# Designing a nanobody against a TfoX/Sxy family protein

The target is a TfoX/Sxy family protein from Burkholderiaceae.

Target sequence: MTKRTPDPLIQHVLELMAPLATRVGPLTAKRMFGGHGLFYDGLMFGLVSDGQLYFKCDAATRAIFEAAGAQPFRYAKAQREVVMASYWSAPESCLEDAAQMAAWAQRAVEAALRLANAEVRTRRRVSRTAVDGVCSHGPPD

Starting nanobody, numbered sequentially along the chain: QVQLVESGGGLVQVGGSLRLSCVVSGSISIPLVMGWYRQAPGKRREMVADISILGTTNYAGSVKGRFTISRDNAKKTSYLQMNNVKPEDTGVYYCRLNSFGEYWGQGTQVTVSS

Predicted complex (target, then binder):
Amino acid sequence: MTKRTPDPLIQHVLELMAPLATRVGPLTAKRMFGGHGLFYDGLMFGLVSDGQLYFKCDAATRAIFEAAGAQPFRYAKAQREVVMASYWSAPESCLEDAAQMAAWAQRAVEAALRLANAEVRTRRRVSRTAVDGVCSHGPPD
Amino acid sequence: QVQLVESGGGLVQVGGSLRLSCVVSGSISIPLVMGWYRQAPGKRREMVADISILGTTNYAGSVKGRFTISRDNAKKTSYLQMNNVKPEDTGVYYCRLNSFGEYWGQGTQVTVSS
Repeated sequence: MTKRTPDPLIQHVLELMAPLATRVGPLTAKRMFGGHGLFYDGLMFGLVSDGQLYFKCDAATRAIFEAAGAQPFRYAKAQREVVMASYWSAPESCLEDAAQMAAWAQRAVEAALRLANAEVRTRRRVSRTAVDGVCSHGPPD
Repeated sequence: QVQLVESGGGLVQVGGSLRLSCVVSGSISIPLVMGWYRQAPGKRREMVADISILGTTNYAGSVKGRFTISRDNAKKTSYLQMNNVKPEDTGVYYCRLNSFGEYWGQGTQVTVSS
């Protein structure tokens, strides 16, 4: 199994998320952050790194992640630890229960949509008044 | 508790137009994939159109160019605009939602008369 073998964790995750997959909104994975980013219809809502699944988290869902004992995603960059506060660990039950995976994935996509909509409104206001066009943006914490 | 309620069905003449609506209510904040399926008497339910939360659409070949699916995310509503209808479009049209599982409306009858 040395060629075309998918990463076992990412493959398992995609199989559990199958109820979200359709022809019009496919689930995809792309290599990033030393692992894989997870996208629903082109919208990033999760990632897999070092054998751990993380989901997009925003202000509306933060308390749910904290109650589940989740931790923010962190990775090493240039001898420093970077904390990506918009991604928090998924409960272990997500890997064992398709209904749990679907529920948490739905929550993550909703958070990603809320953050993407906020960014679109900000860009429209800035682009009407700014000519330089450079905008450093990412999800809040 | 999630409810899907279709409206807009009825009798339409061949070549005519009809617009179906489906409203999602209950615990889902943002419907992910909304779609329309239909079932003619004695046949299996078949896909007509799907639309993702970002607006990506897919259509059955038999309705391409005649039907248009759209959605209003603020109202949690999908629409199926049926133009140039044909007798084979007759059937019960069901709203479908794929979000935390699969959900179906009760169906609305569309009858195309000659």

All structures and binding effects described here were predicted by computation, and none was measured.

## The three binding loops

In round 1, I28R/D50E/F100L was predicted to be very harmful to binding. Binder I28 in CDR1 had grazed target Q106, D50 in CDR2 had rested on target V24, and F100 in CDR3 had lain against target A102 and Q106. The variant could not be placed reliably, and no single mutation could be blamed. The starting sequence remained the working design.

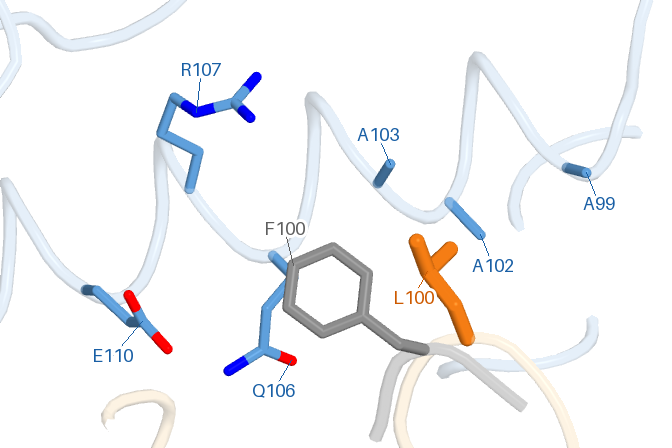
F100L near target A102, A103 and Q106, with the variant laid onto the earlier pose, the old side chain gray, the new one orange and target residues blue. Only one of the repeated predictions is pictured each time, with dashes for its possible hydrogen bonds; only those that persist from model to model count as bonds in the text.

Round 2 tested I30V, and the variant's predicted engagement with the target faded. Binder I30, in CDR1, had hydrogen-bonded through its backbone to Q106 and E110 on a target helix, while its side chain covered E110 and L113. Valine is one carbon shorter and gave no dependable pose, suggesting that isoleucine's reach helped seat the loop. I30 was retained.

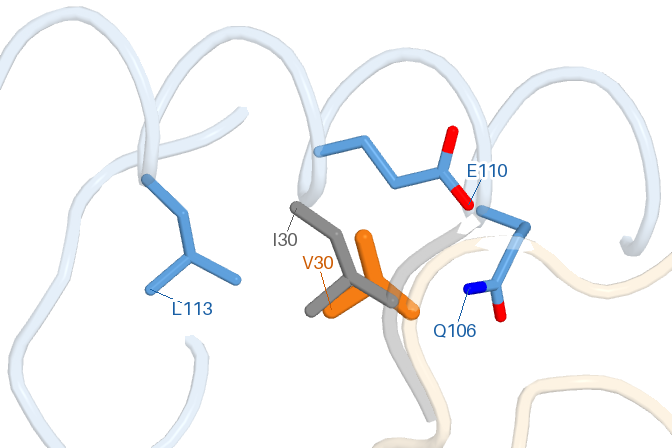
I30V beside target Q106, E110 and L113.

Applied to the working design in round 3, I30V/D50T/T57S strongly disfavored binding in the model. It repeated the shortening at position 30 and altered two CDR2 residues by target V24, where D50 had made firm contact and T57 only a glancing one. The complex became uncertain, and the larger loss suggested an added cost in CDR2.

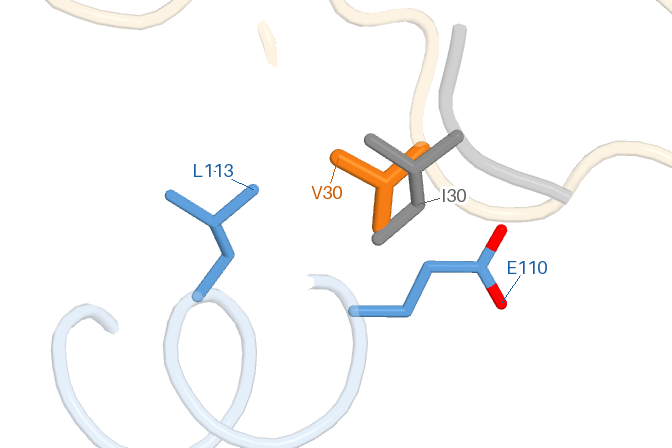
I30V next to target E110 and L113.

With I30T/N98S/S99K in round 4, the binder was expected to hold the target far less firmly. Threonine put a shorter, polar group at position 30. In CDR3, N98 had only brushed target T22, but S99 had hydrogen-bonded to target Q106, a role that a long, charged lysine might fill poorly. No clear pose emerged to separate these effects.

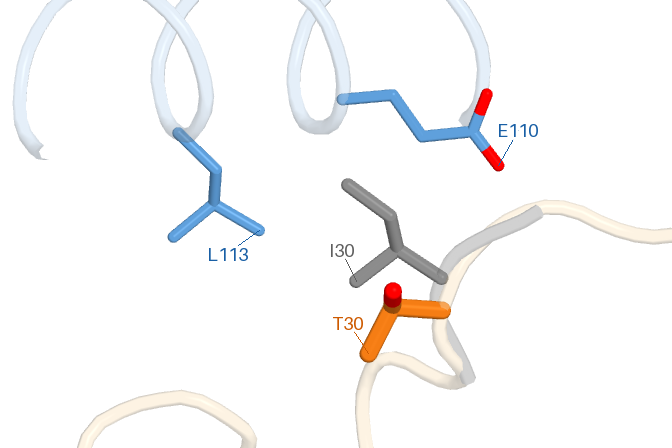
I30T near target E110 and L113, with the variant superimposed on the earlier pose.

In round 5, S29R/V33M/L54Y was computed to be highly detrimental. Binder S29 had lightly touched target E110, V33 had skimmed target T22, V24 and Y40, and L54 had leaned on target D41. All three replacements were larger, so crowding was a possible cause, although no trustworthy structure was available to show it.

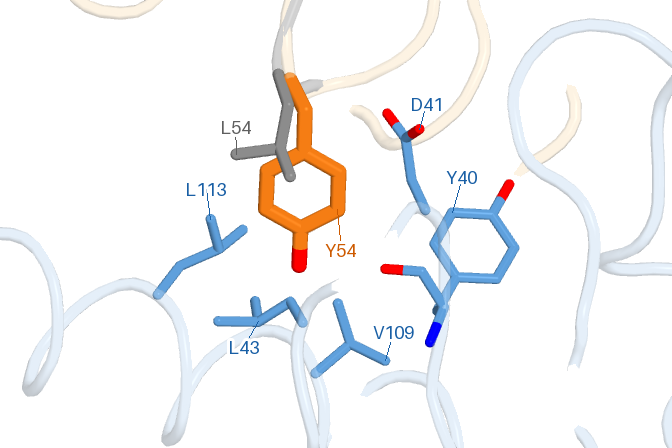
L54Y among target Y40, D41, L43, V109 and L113, with the variant laid onto the earlier pose.

Round 6 isolated D50T, and predicted engagement fell sharply, leaving the binder without a well-defined position. Binder D50 had simply rested against target V24, and that contact did not explain so large a loss. The starting sequence was still the working design.

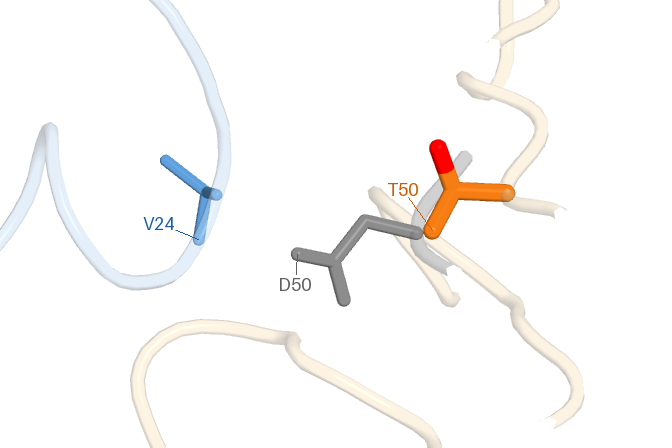
D50T beside target V24.

## CDR3 and the target helix

Introduced in round 7, F100V favored binding in the model. The binder's phenylalanine had lain across target A102 and Q106, whereas valine settled against A103 and hydrogen-bonded to Q106 through its backbone. Binder L32 also reached target L20, and binder L54 reached target L43. The compact side chain probably let the loop sit closer to the alanine-lined helix. This variant became the working design.

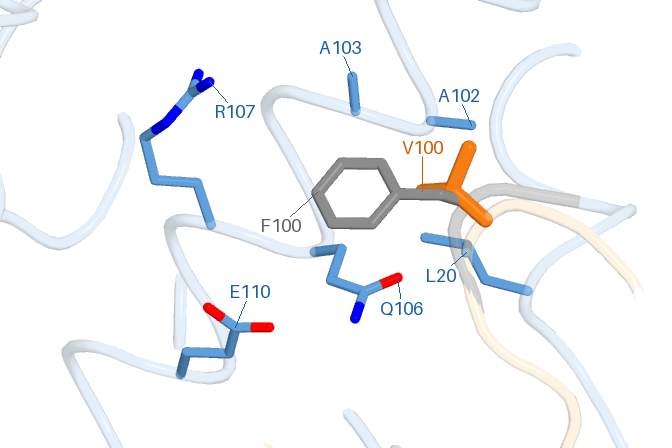
F100V against target A102, A103 and Q106, with L20 nearby.

## Around target V24, Y40 and D41

With N58V in round 8, the binder was predicted to hold the target about as firmly as before. Position 58, in CDR2, exchanged contact with target R23 for contact with V24, while binder T56 lost its own packing against V24. The gain and loss may have canceled, and the mutation was not kept.

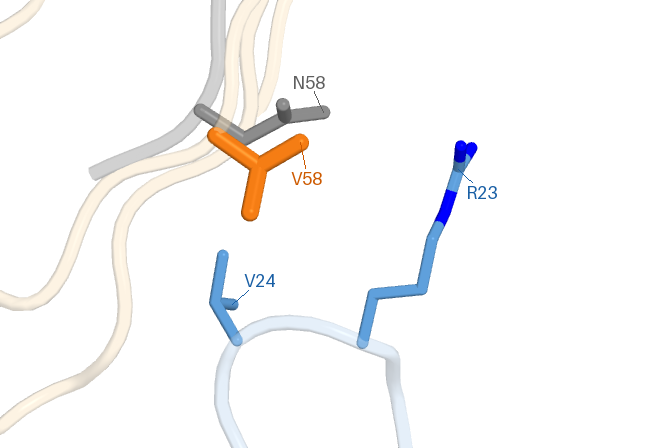
N58V near target R23 and V24.

In round 9, S29L/S52L/N58R was predicted to be beneficial. Binder L29 lay against target E110, which serine had hardly reached. Binder L52 gave up serine's hydrogen bond to target D41 and its contact with V24, instead pressing on Y40 and D41. R58 found no lasting partner.

Elsewhere, the backbones of binder L32 and I53 gained hydrogen bonds to target Y40 and D41, respectively, and L32 traded target L20 for V24. Binder V33 and D50 lost contact with target T22 and V24, respectively. The new packing and backbone bonds plausibly outweighed the losses, though no one mutation could be credited. All three entered the working design.

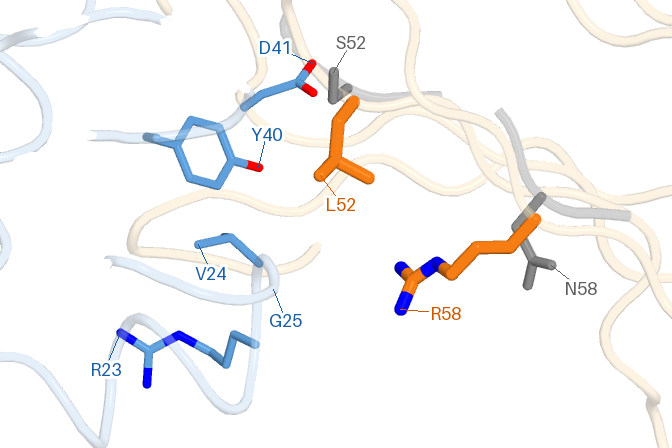
S52L and N58R alongside target R23, V24, Y40 and D41.

Round 10 tested T56I, and predicted engagement dropped steeply. Binder T56, in CDR2, had hydrogen-bonded to target D41. Isoleucine is also branched but has no hydroxyl, and the variant could not be positioned with confidence. The target's carboxylate probably needed a polar partner here, so T56 stayed.

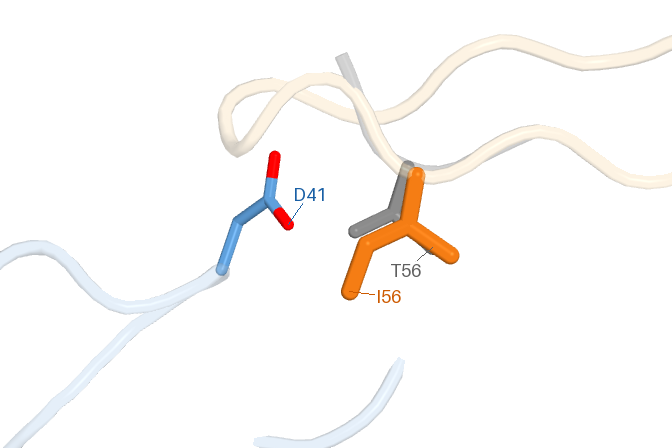
T56I near target D41, with the variant superimposed on the earlier pose.

Applied to the working design in round 11, L52N favored binding in the prediction. The binder's leucine had only packed against target Y40 and D41. Asparagine still touched Y40, added contact with V24, and hydrogen-bonded to both D41 and the V24 backbone. Its amide seemed to combine the reach of leucine with the polarity of the original serine.

The pose shifted as well. Binder L29 moved from target E110 to Q106, L32 returned from target V24 to L20, D50 regained target V24, and I30 lost target L113. N52 was carried forward in the working design.

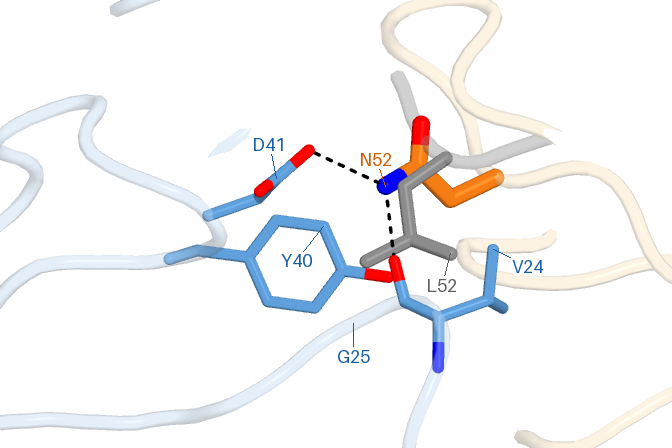
L52N among target V24, G25, Y40 and D41.

## CDR1 and the neighboring loops

With L29S/N98L/V100F in round 12, the binder was expected to hold the target much less firmly. Two mutations restored starting residues, shortening binder L29, which had met target A103 and Q106, and enlarging V100 beside target A103. The third removed the amide of binder N98, by then hydrogen-bonded to the backbone of target P19. The pose became unreliable, and any of the three could have contributed.

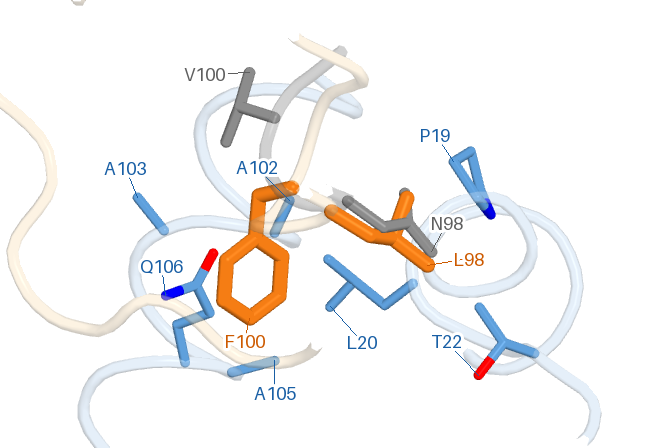
V100F and N98L near target P19, L20, A103 and Q106, with the variant laid onto the earlier pose.

In round 13, L29W/P31V/L54R was predicted to be severely harmful, and it yielded no convincing complex. Tryptophan added bulk where binder L29 had fitted against the target helix. Binder P31 had scarcely met target Q106, but its ring may have stiffened CDR1. Arginine brought charge to where binder L54 had nestled against target Y40 and L43. Each was a possible cause.

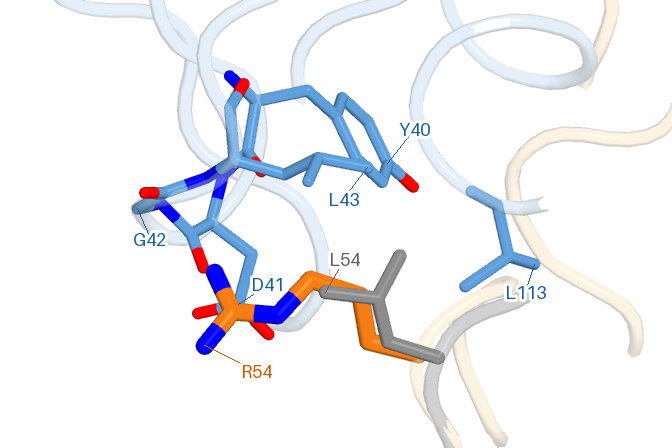
L54R near target Y40, D41 and L43, with the variant superimposed on the earlier pose.

Round 14 tested L32P/R58K/N98T, and modeled engagement weakened greatly, with no secure pose. Binder L32 had contacted target L20, Y40, Q106 and V109 and formed a backbone hydrogen bond to Y40. Proline is shorter and lacks a backbone NH, so it might have disrupted both roles. Threonine may have missed the bond from binder N98 to target P19, while lysine preserved R58's positive charge beside target R23.

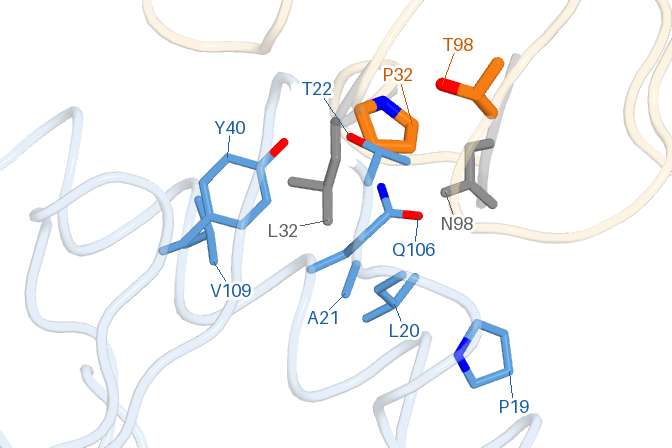
L32P and N98T near target P19, L20, Y40, Q106 and V109, with the variant laid onto the earlier pose.

Applied in round 15, L29Y/I30M/T56I strongly disfavored binding in the model. The binder adopted a different pose, with CDR1 moving from target A103, Q106 and E110 to a site farther along the chain. Binder Y29 met target L113 and R114, M30 met L113, and both backbones hydrogen-bonded to target N117. Binder I56 lost threonine's contacts with target V24 and D41 and found no steady replacement. Since T56I had been very costly alone, the CDR1 mutations could not be judged separately. The working design was unchanged.

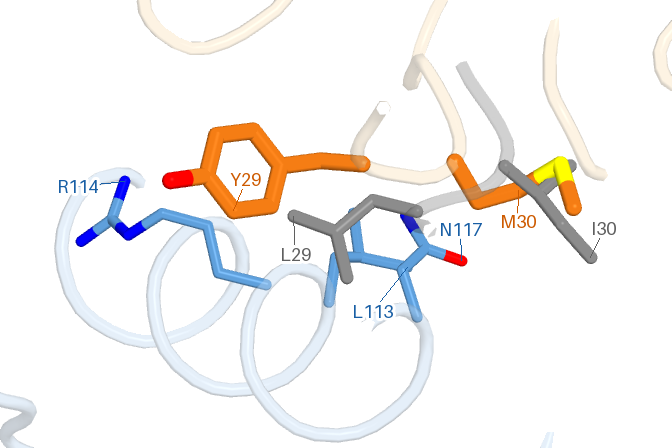
L29Y and I30M by target L113, R114 and N117, with the old binder laid onto the new pose.

## The complete interface

The best design came from round 11 and carried S29L/S52N/N58R/F100V relative to the start. It was predicted to bind far better than the starting nanobody, with a confidently modeled interface.

Final sequence: QVQLVESGGGLVQVGGSLRLSCVVSGSILIPLVMGWYRQAPGKRREMVADINILGTTRYAGSVKGRFTISRDNAKKTSYLQMNNVKPEDTGVYYCRLNSVGEYWGQGTQVTVSS

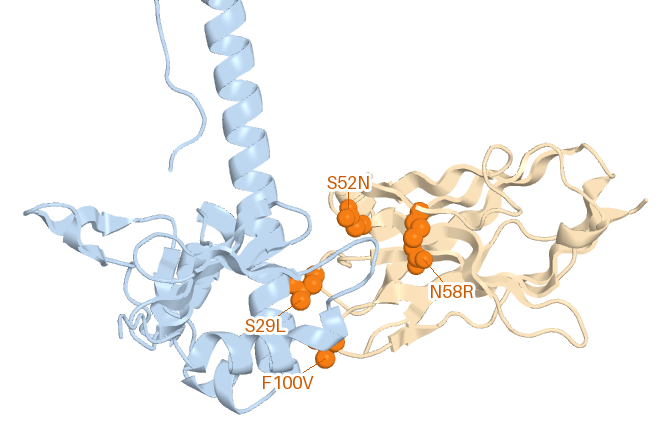
The whole final complex, with the target pale blue, the binder pale orange and the side chains that differ from the start as orange spheres.

Along the target helix, the predictions favored a compact valine at binder position 100 against A103, and isoleucine at 30 against E110, with backbone bonds to Q106 and E110. Binder S99 supplied another bond to Q106, and L29 added packing, though neither was tested alone.

Around target Y40, the favored design used aliphatic side chains, with binder L32 also reaching target L20 and V109, I53 reaching L113, and L54 reaching L43. At target V24 and D41, the predictions favored small hydrogen-bonding residues, namely asparagine at binder position 52 and threonine at 56, with D50 retained nearby. Binder N98 bonded to the target P19 backbone, while position 58 appeared more tolerant.

The predictions argued most directly against shortening binder I30, replacing D50 with threonine, putting a large aromatic ring at 100, or using nonpolar side chains at 52 and 56. Proline at 32, aromatic residues at 29 and bulk or charge at 54 also warranted caution, although these were seen only in combinations.